# Exploring a minibinder interface on D-ribose pyranase

On one helix of bacterial D-ribose pyranase, an aspartate sits among arginines, a negative charge on a largely positive surface. That helix and the neighboring strands and loops form the site for a 72-residue minibinder. Every structure here is a prediction, and every binding outcome is computed from those structures, not measured.

Target sequence: MLKHIDPILSPELLYALRAMGHRHDIAIVDANFPCDGGDDRLIRLDGVDGPRALEAIIGVFPLEEQEPHVAWRMIAENDPAKILPVFKDYASVLEKSEGKPIELTAVEPDNFKDRVRAAHTVVVTGERRFYGGVILRKGVIAPE

Starting binder: QSLEDIVRALENEDLTAQEADELFEEMMRLYEEHEAARAGEPDPDAEASDRRFNRAYRRALRAYRRRKRALQ

Co-folded model of the target and the binder:
Amino acid sequence: MLKHIDPILSPELLYALRAMGHRHDIAIVDANFPCDGGDDRLIRLDGVDGPRALEAIIGVFPLEEQEPHVAWRMIAENDPAKILPVFKDYASVLEKSEGKPIELTAVEPDNFKDRVRAAHTVVVTGERRFYGGVILRKGVIAPE
Amino acid sequence: QSLEDIVRALENEDLTAQEADELFEEMMRLYEEHEAARAGEPDPDAEASDRRFNRAYRRALRAYRRRKRALQ
């Protein structure tokens, strides 16, 4: 374990987070999300739900601030206005971390899947709720 | 701008991260337009055209991912 580092951040996940550059994306996906079995970007946190994984990641990951869209979710049930409990949980975690509301940009499930395919890092969680994915864009840590 | 043009740009041109992201959003719009245009019953000729489009689209996704990993 490391000082100030959430213990669910495995060595593999810490390596990936440190290796990510500015404007690279990390995807956090539910247990049912279709992922390629041979994909070397996949990091598994099977015993951890989505909000818990997000909390740990956002604790060390600088969110992008210079773009209009920095976090994405799926549209649920063909209704962009439908707000599922899992979306509220993600929004709550981000707001607590950032000190302000962060919009979860709603995109079609196929669009979301393609954003996951293009992401630098994909974290597969034990989240059981449908549509339980979120994507984040990495920002910068400004020099003092 | 066509999907082929996007693939060519992502593979061959010197792009900023923002320019690569703009091409990514455009290719996703093209995909959505393609899917909307193909609503209806399967047709063998339409399926062949669909397969060609989807191969080019997947190539563009891979090119975007490679480009983004190289950019800072």
């Amino acid at each position: 374990m490391l000082k100030h580092i959430d213990p669910i951040l495995s060595p593999e996940l810490l390596y990936a987070l440190r290796a990510m550059g500015h404007r690279h994306d990390i995807a956090i996906v539910d247990a049912n999300f279709p992922c390629d079995g041979g994909d070397d970007r996949l990091i598994r946190l099977d015993g951890v739900d989505g909000p818990r994984a997000l909390e740990a990641i956002i604790g060390v990951f600088p969110l992008e601030e210079q773009e209009p869209h920095v976090a994405w979710r799926m549209i649920a049930e063909n209704d962009p206005a439908k707000i599922l409990p899992v979306f509220k949980d993600y929004a709550s975690v981000l707001e607590k971390s950032e000190g302000k509301p962060i919009e979860l940009t709603a995109v079609e499930p196929d669009n979301f899947k393609d954003r996951v395919r293009a992401a630098h890092t994909v974290v597969v969680t034990g989240e059981r709720r449908f549509y339980g994915g979120v994507i984040l864009r990495k920002g910068v840590i400004a020099p003092e | 701008q066509s999907l082929e043009d996007i693939v060519r740009a992502l593979e061959n041109e010197d792009l900023t991260a923002q320019e690569a992201d703009e091409l990514f959003e455009e290719m996703m719009r093209l995909y959505e337009e393609h899917e909307a245009a193909r609503a209806g019953e399967p047709d063998p000729d339409a399926e062949a055209s669909d397969r060609r489009f989807n191969r080019a689209y997947r190539r563009a996704l891979r090119a975007y991912r490679r480009r983004k990993r190289a950019l800072q």

The aspartate is the target's D114, and R115, R117 and A118 follow it along the helix. Nearby, the target's strands carry R23, H24 and R137, and its loops carry R41, E67 and H120. The binder faces this surface with its second and third helices. Every mutation is in the binder, and each mutant is compared with the parent sequence, meaning the best design up to that point.

## 1. Y57I/R65K

If the binder acquires Y57I/R65K, the complex is predicted to be much less stable. Both positions lie on helix 3, where Y57 hydrogen bonds to the target's D114 and R65 rests against its R41 and A118. Isoleucine cannot make that bond, and lysine lacks arginine's broad, flat tip. The mutant has no reliable docked model, and either change could be responsible.

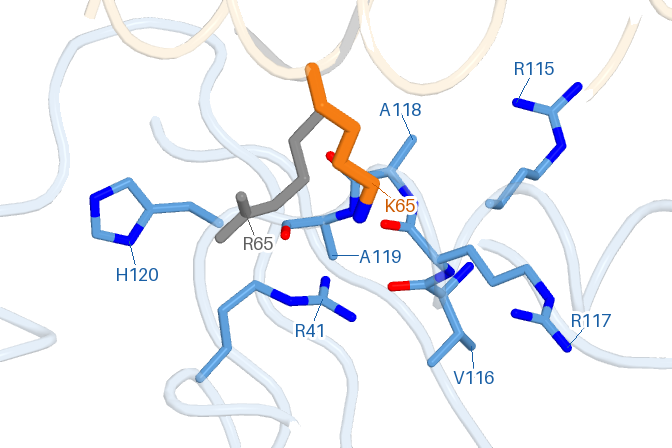
R65K overlaid on the parent's pose near R41, R117 and A118, with the old side chain gray, the new one orange and target residues blue. The close-ups each come from a single predicted structure, whose polar contacts are dashed; only those that persist from model to model count as bonds in the text.

## 2. F24R/R69M

The F24R/R69M change sharply decreases the binder's predicted affinity. F24, on helix 2, lies against the target's R115 and A118, while R69, on helix 3, touches its H120. An arginine at 24 would bring positive charge up to R115, a plausible problem, but the mutant's placement is uncertain and the two effects cannot be separated.

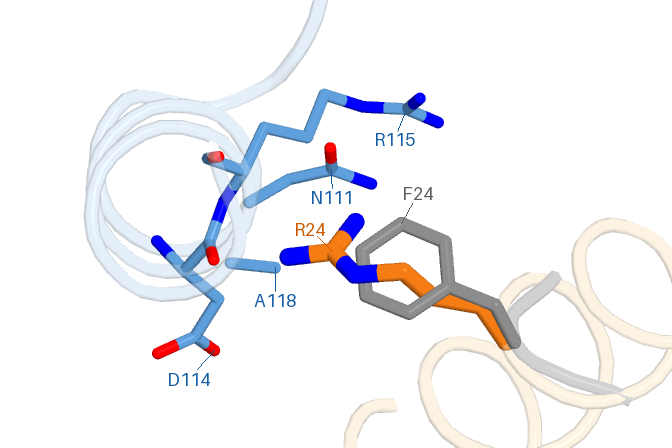
F24R overlaid on the parent's pose, near the target's D114, R115 and A118.

## 3. Q18R/L61I

Swapped into the parent sequence, Q18R/L61I boosts predicted binding. On helix 3, L61 contacts the target's D114 and R117; isoleucine keeps both and adds A118, so its branching may suit this surface better. On helix 2, Q18 only grazes the target's R23, and arginine puts a like charge near it, which offers no obvious benefit. Neither mutation is tested alone, and both are carried forward in the new parent sequence.

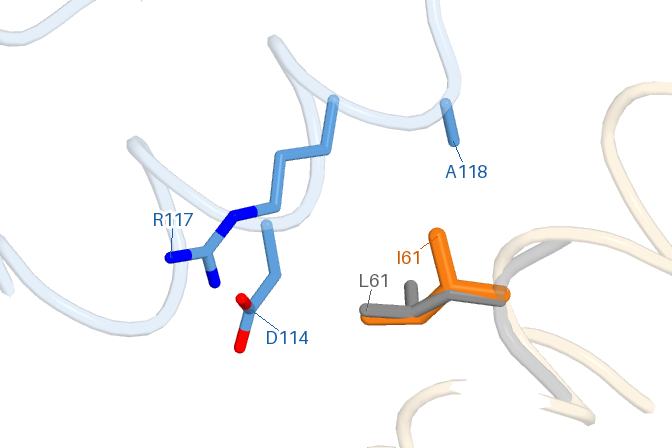
L61I beside the target's D114, R117 and A118.

## 4. Y57F

With Y57F, the complex is expected to be far less stable, and the model no longer places the binder with confidence. Phenylalanine keeps the ring and removes only the hydroxyl that hydrogen bonds to the target's D114. This suggests that the bond itself matters, which also fits the first mutant, where isoleucine lacks it too.

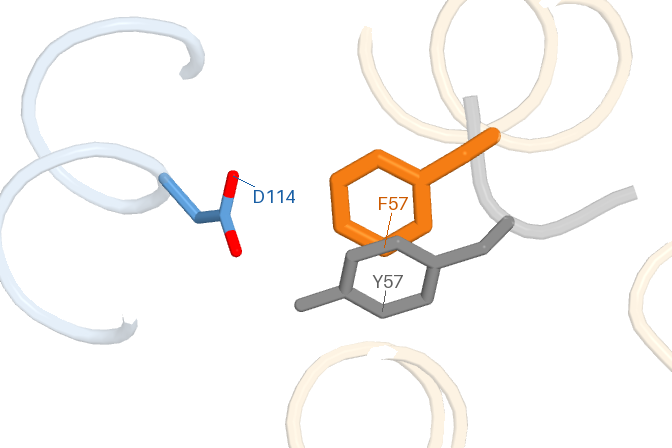
Y57F next to the target's D114.

## 5. K68M

Within the binder, K68M greatly lowers computed affinity. K68, late in helix 3, lies along the target's R23 and hydrogen bonds to its backbone, while its own backbone bonds to the target's H24. Methionine has similar reach but no amino group to donate a bond. No dependable pose emerges, even though the mutation removes a like charge near the target's R137.

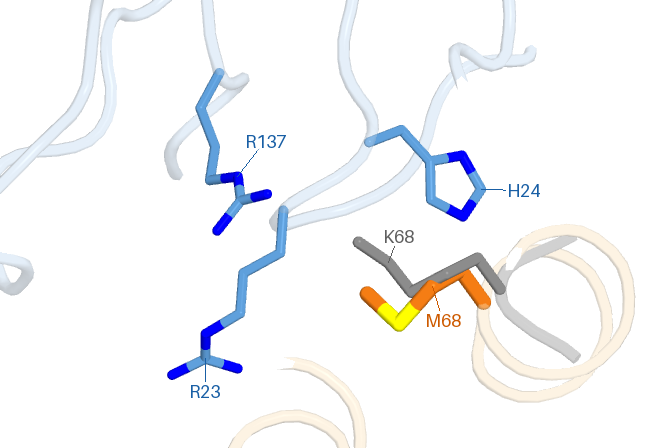
K68M among the target's R23, H24 and R137.

## 6. R65Q

Introducing R65Q severely impairs predicted binding. R65 sits close to the target's R41, so a neutral residue might be expected to relieve repulsion, yet the docking becomes uncertain. Arginines can stack their flat tips despite sharing a charge, and the shorter glutamine may be unable to reproduce the fit against R41 and the target's A118.

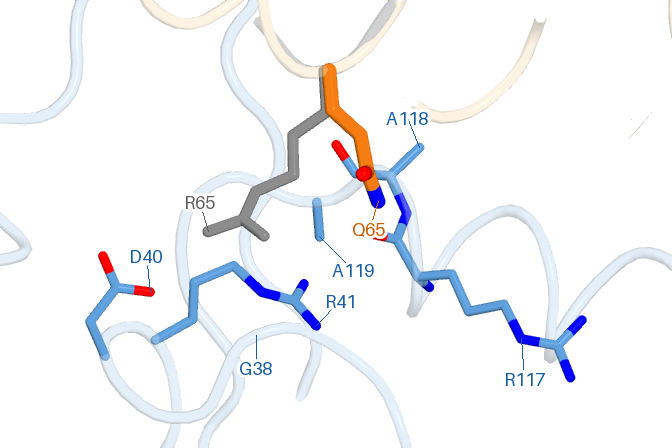
R65Q overlaid on the parent's pose, near the target's R41, R117 and A118.

## 7. E25H/I61R

Given E25H/I61R, the modelled complex becomes much less stable and has no well-defined arrangement. On helix 2, histidine replaces the glutamate that forms a salt bridge with the target's R115. At 61, a long, charged side chain replaces a compact hydrophobic one beside the target's D114, R117 and A118. Either could account for the loss.

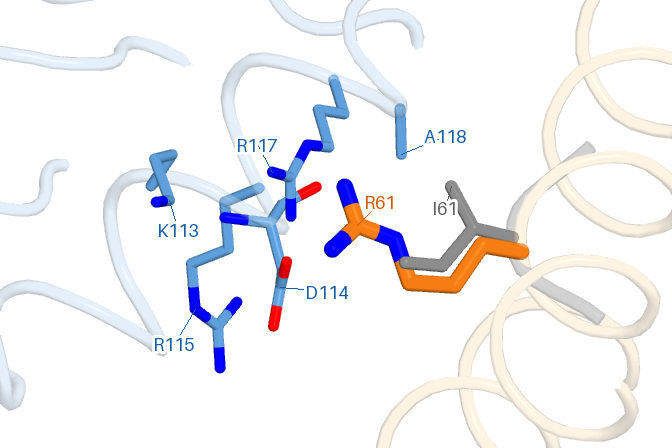
I61R overlaid on the parent's pose, near the target's D114, R117 and A118.

## 8. F24L

The F24L change cuts predicted affinity steeply, leaving the binder's position unresolved. Leucine is still hydrophobic, but it is smaller and lacks an aromatic face. Since both leucine and arginine appear in much poorer mutants, the likely requirement is a broad ring to cover the target's R115 and A118.

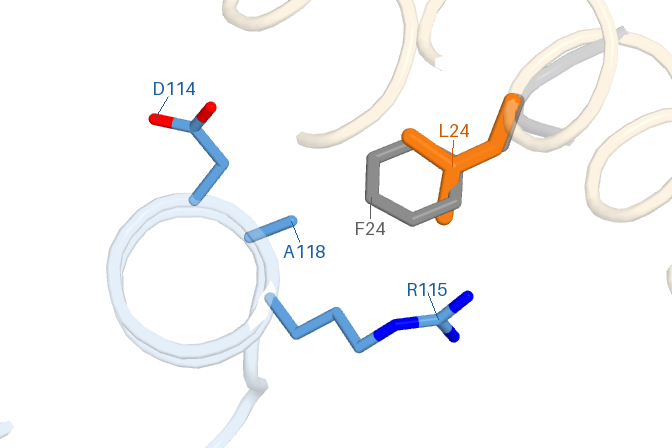
F24L overlaid on the parent's pose, beside the target's R115 and A118.

## 9. R65I

Placed in the parent sequence, R65I strongly impairs computed binding. Isoleucine is welcome one turn earlier, at 61, but here it gives no trustworthy pose. Short and branched, it probably cannot span the target's R41 and A118 as arginine does, and its side chain offers no hydrogen bonds.

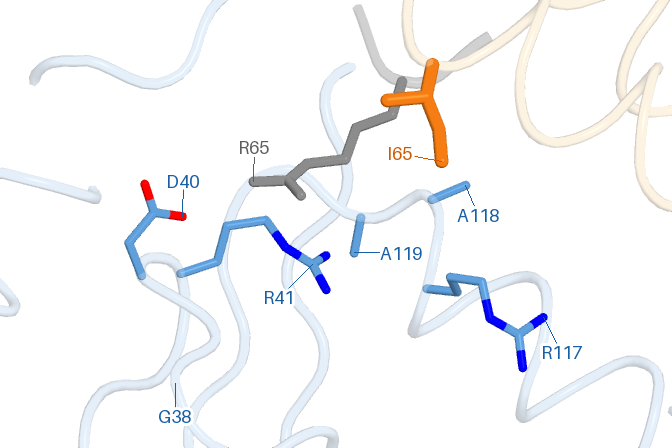
R65I near the target's R41, R117 and A118.

## 10. M28A/R65M

Once the binder carries M28A/R65M, the complex is predicted to be far less stable. M28, on helix 2, touches the target's N111 and R115, and alanine removes most of that side chain. Methionine at 65 is long and flexible but lacks arginine's polar tip. The uncertain docking resembles that of the other mutants at 65, so it says little about M28 itself.

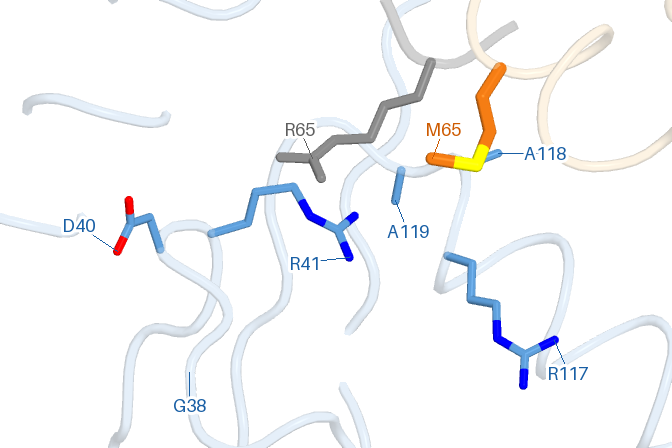
R65M near the target's R41, R117 and A118.

## 11. Y31K

Within the binder, Y31K greatly increases predicted affinity. Y31, on helix 2, hydrogen bonds to the target's D110, whereas lysine forms a salt bridge with its D114. That charge pairing appears to outweigh two new like-charge approaches, binder K31 to target R117 and binder E35 to target D110.

Helix 3 gains contacts too: R65 now hydrogen bonds to the backbone of the target's R117, and K68 leans on the target's H24. Y31K joins Q18R/L61I in the parent sequence.

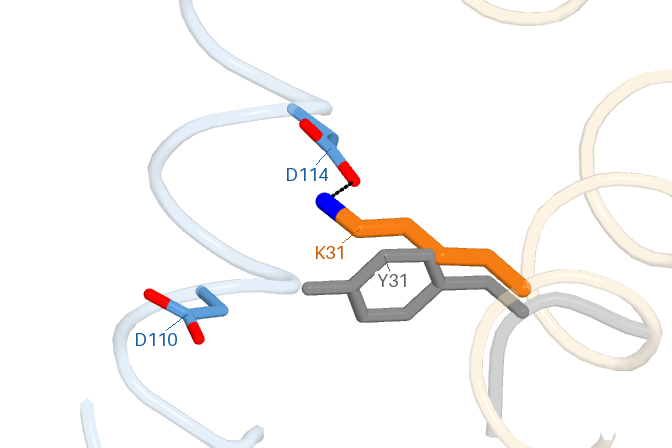
Y31K with the target's D110 and D114.

## 12. D21N/M28L

Swapping in D21N/M28L weakens predicted binding considerably. In the parent sequence, D21 on helix 2 forms salt bridges with the target's R23 and R137, and asparagine only brushes them. Leucine at 28 keeps methionine's contact with the target's R115 and adds D114. The lost bridges are the more obvious suspect, although this pair alone cannot establish that.

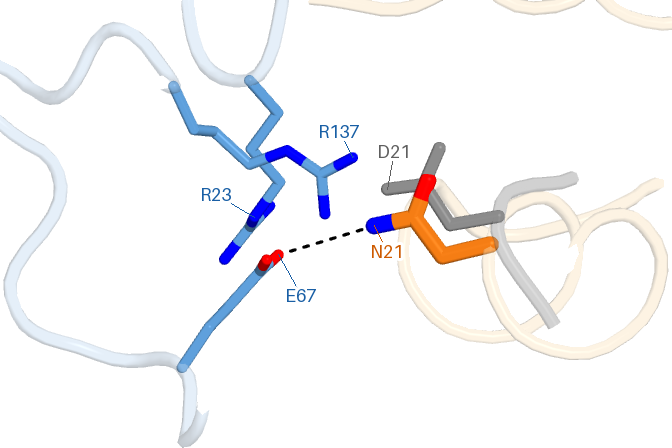
D21N in the double mutant, with the target's R23, E67 and R137.

## 13. D21N

With D21N alone, the complex is again expected to be much less stable, so the loss does not require M28L. Asparagine has nearly the shape of aspartate, which points to charge as the cause. Both salt bridges disappear, and easing the repulsion from the target's E67 evidently does not compensate. Farther away, I61 loses the target's A118, and R65 loses its bond to the target's R117 backbone.

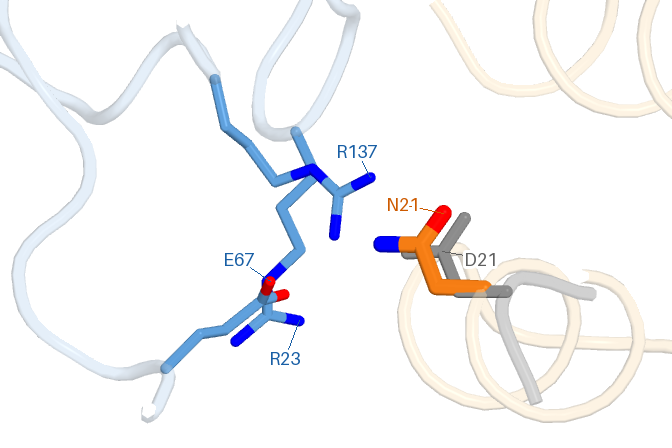
D21N beside the target's R23, E67 and R137.

## 14. L15T/I61M

The L15T/I61M change leaves predicted affinity about the same. Position 15 lies in a loop, and neither residue there touches the target consistently. Methionine at 61 keeps the target's D114 and A118 but loses R117. K68 also stops resting on the target's R23, and R69 lets go of its H120. Those contacts seem to have some slack, and the parent sequence stays unchanged.

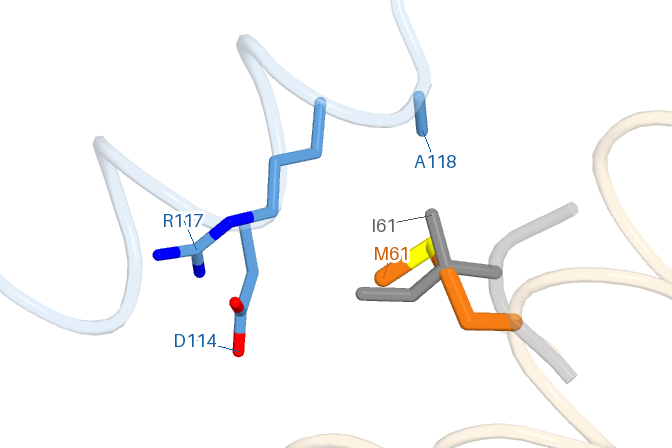
I61M near the target's D114, R117 and A118.

## 15. K68M

Swapped into the parent sequence that now includes Y31K, K68M greatly impairs predicted binding. This time the model shows what changes. Methionine still lies against the target's R23 and H24 and retains the backbone bond to H24. What goes missing is the hydrogen bond to R23's backbone, along with the binder's D21 salt bridge to that arginine. Lysine may help hold R23 in position for D21.

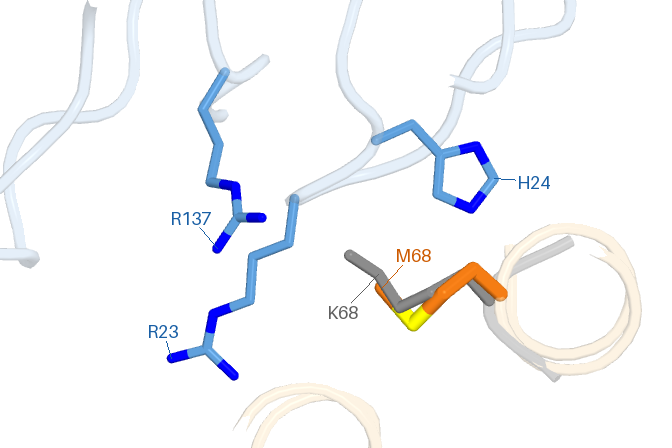
K68M against the target's R23 and H24, with R137 nearby.

## 16. E25P

If the binder takes on E25P, the computed complex is far less stable, with no clear docking. Proline cannot form the salt bridge to the target's R115, and it tends to disrupt helices. Lost charge and a distorted helix 2 are both plausible explanations.

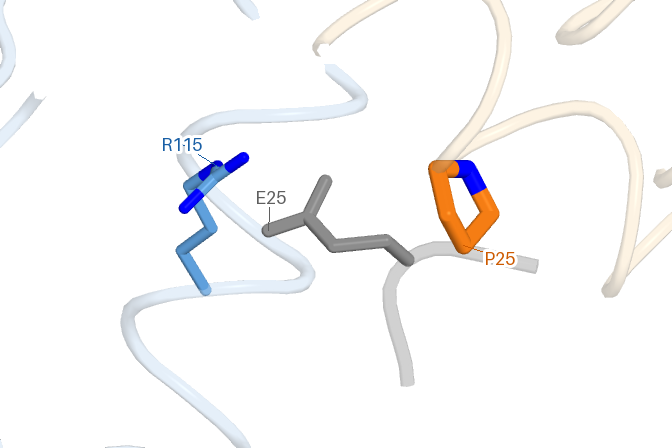
E25P beside the target's R115.

## 17. R65W

The R65W change substantially reduces the binder's modelled affinity. Tryptophan still covers the target's R41 and A118, but it hydrogen bonds to the backbone of A119 instead of R117. I61 also loses its contact with the target's A118, suggesting that the bulky ring shifts the fit. Covering the same residues is apparently not enough to replace arginine.

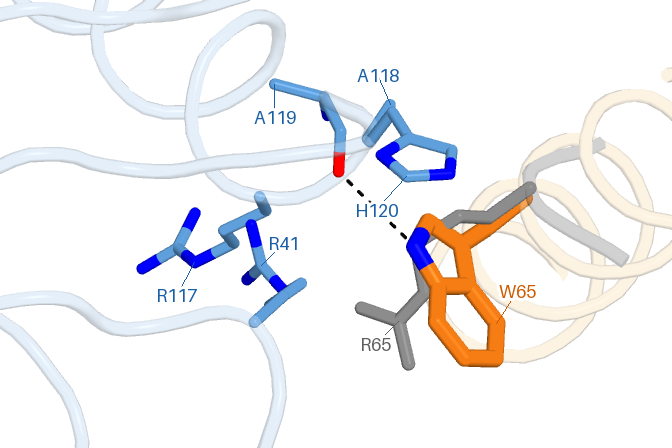
R65W among the target's R41, R117, A118 and A119.

## 18. R18I/E25D

Added to the parent sequence, R18I/E25D impairs predicted binding. Isoleucine at 18 settles against the target's R23, which arginine only skims, and aspartate at 25 preserves the salt bridge with the target's R115. The contacts do not explain the decline. Aspartate's shorter reach and weaker helix preference could contribute, but neither mutation is isolated.

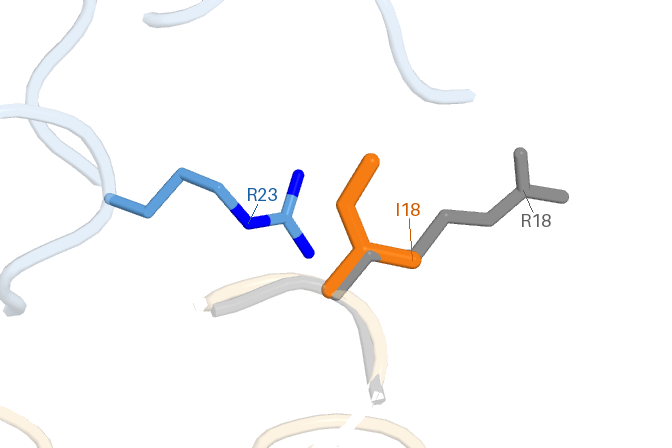
R18I next to the target's R23.

## What this target wants from a binder

The best design is mutant 11, which carries Q18R/Y31K/L61I. It has a confidently modelled interface and is predicted to bind far better than the starting binder.

Final binder: QSLEDIVRALENEDLTAREADELFEEMMRLKEEHEAARAGEPDPDAEASDRRFNRAYRRAIRAYRRRKRALQ

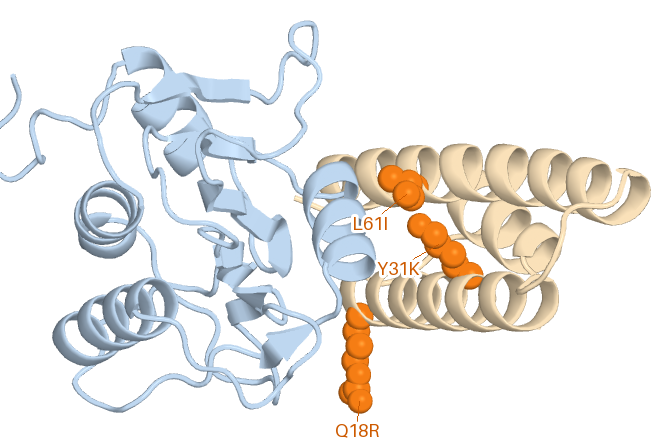
The final complex, with the target pale blue, the binder pale orange and the side chains that differ from the start shown as orange spheres.

On the binder's helix 2, the predictions favor matched charges: aspartate at 21 for the target's R23 and R137, lysine at 31 for its D114 and, less conclusively, glutamate at 25 for its R115. Between them, they favor phenylalanine at 24 over the target's R115 and A118.

On helix 3, they favor tyrosine at 57, whose hydroxyl gives the target's D114 a second partner, and a hydrophobic side chain such as isoleucine or methionine at 61. Arginine at 65 and lysine at 68 combine long side chains with hydrogen bonds to the target's backbone. The roles of binder positions 18, 28 and 69 remain unsettled, since they change only in double mutants.

The predictions argue against neutralizing D21, putting proline at 25, or replacing R65 and K68 merely because positive charges lie nearby. Even Y57F and F24L, conservative as they look, carry large predicted costs, so the hydroxyl at 57 and the ring at 24 are worth keeping.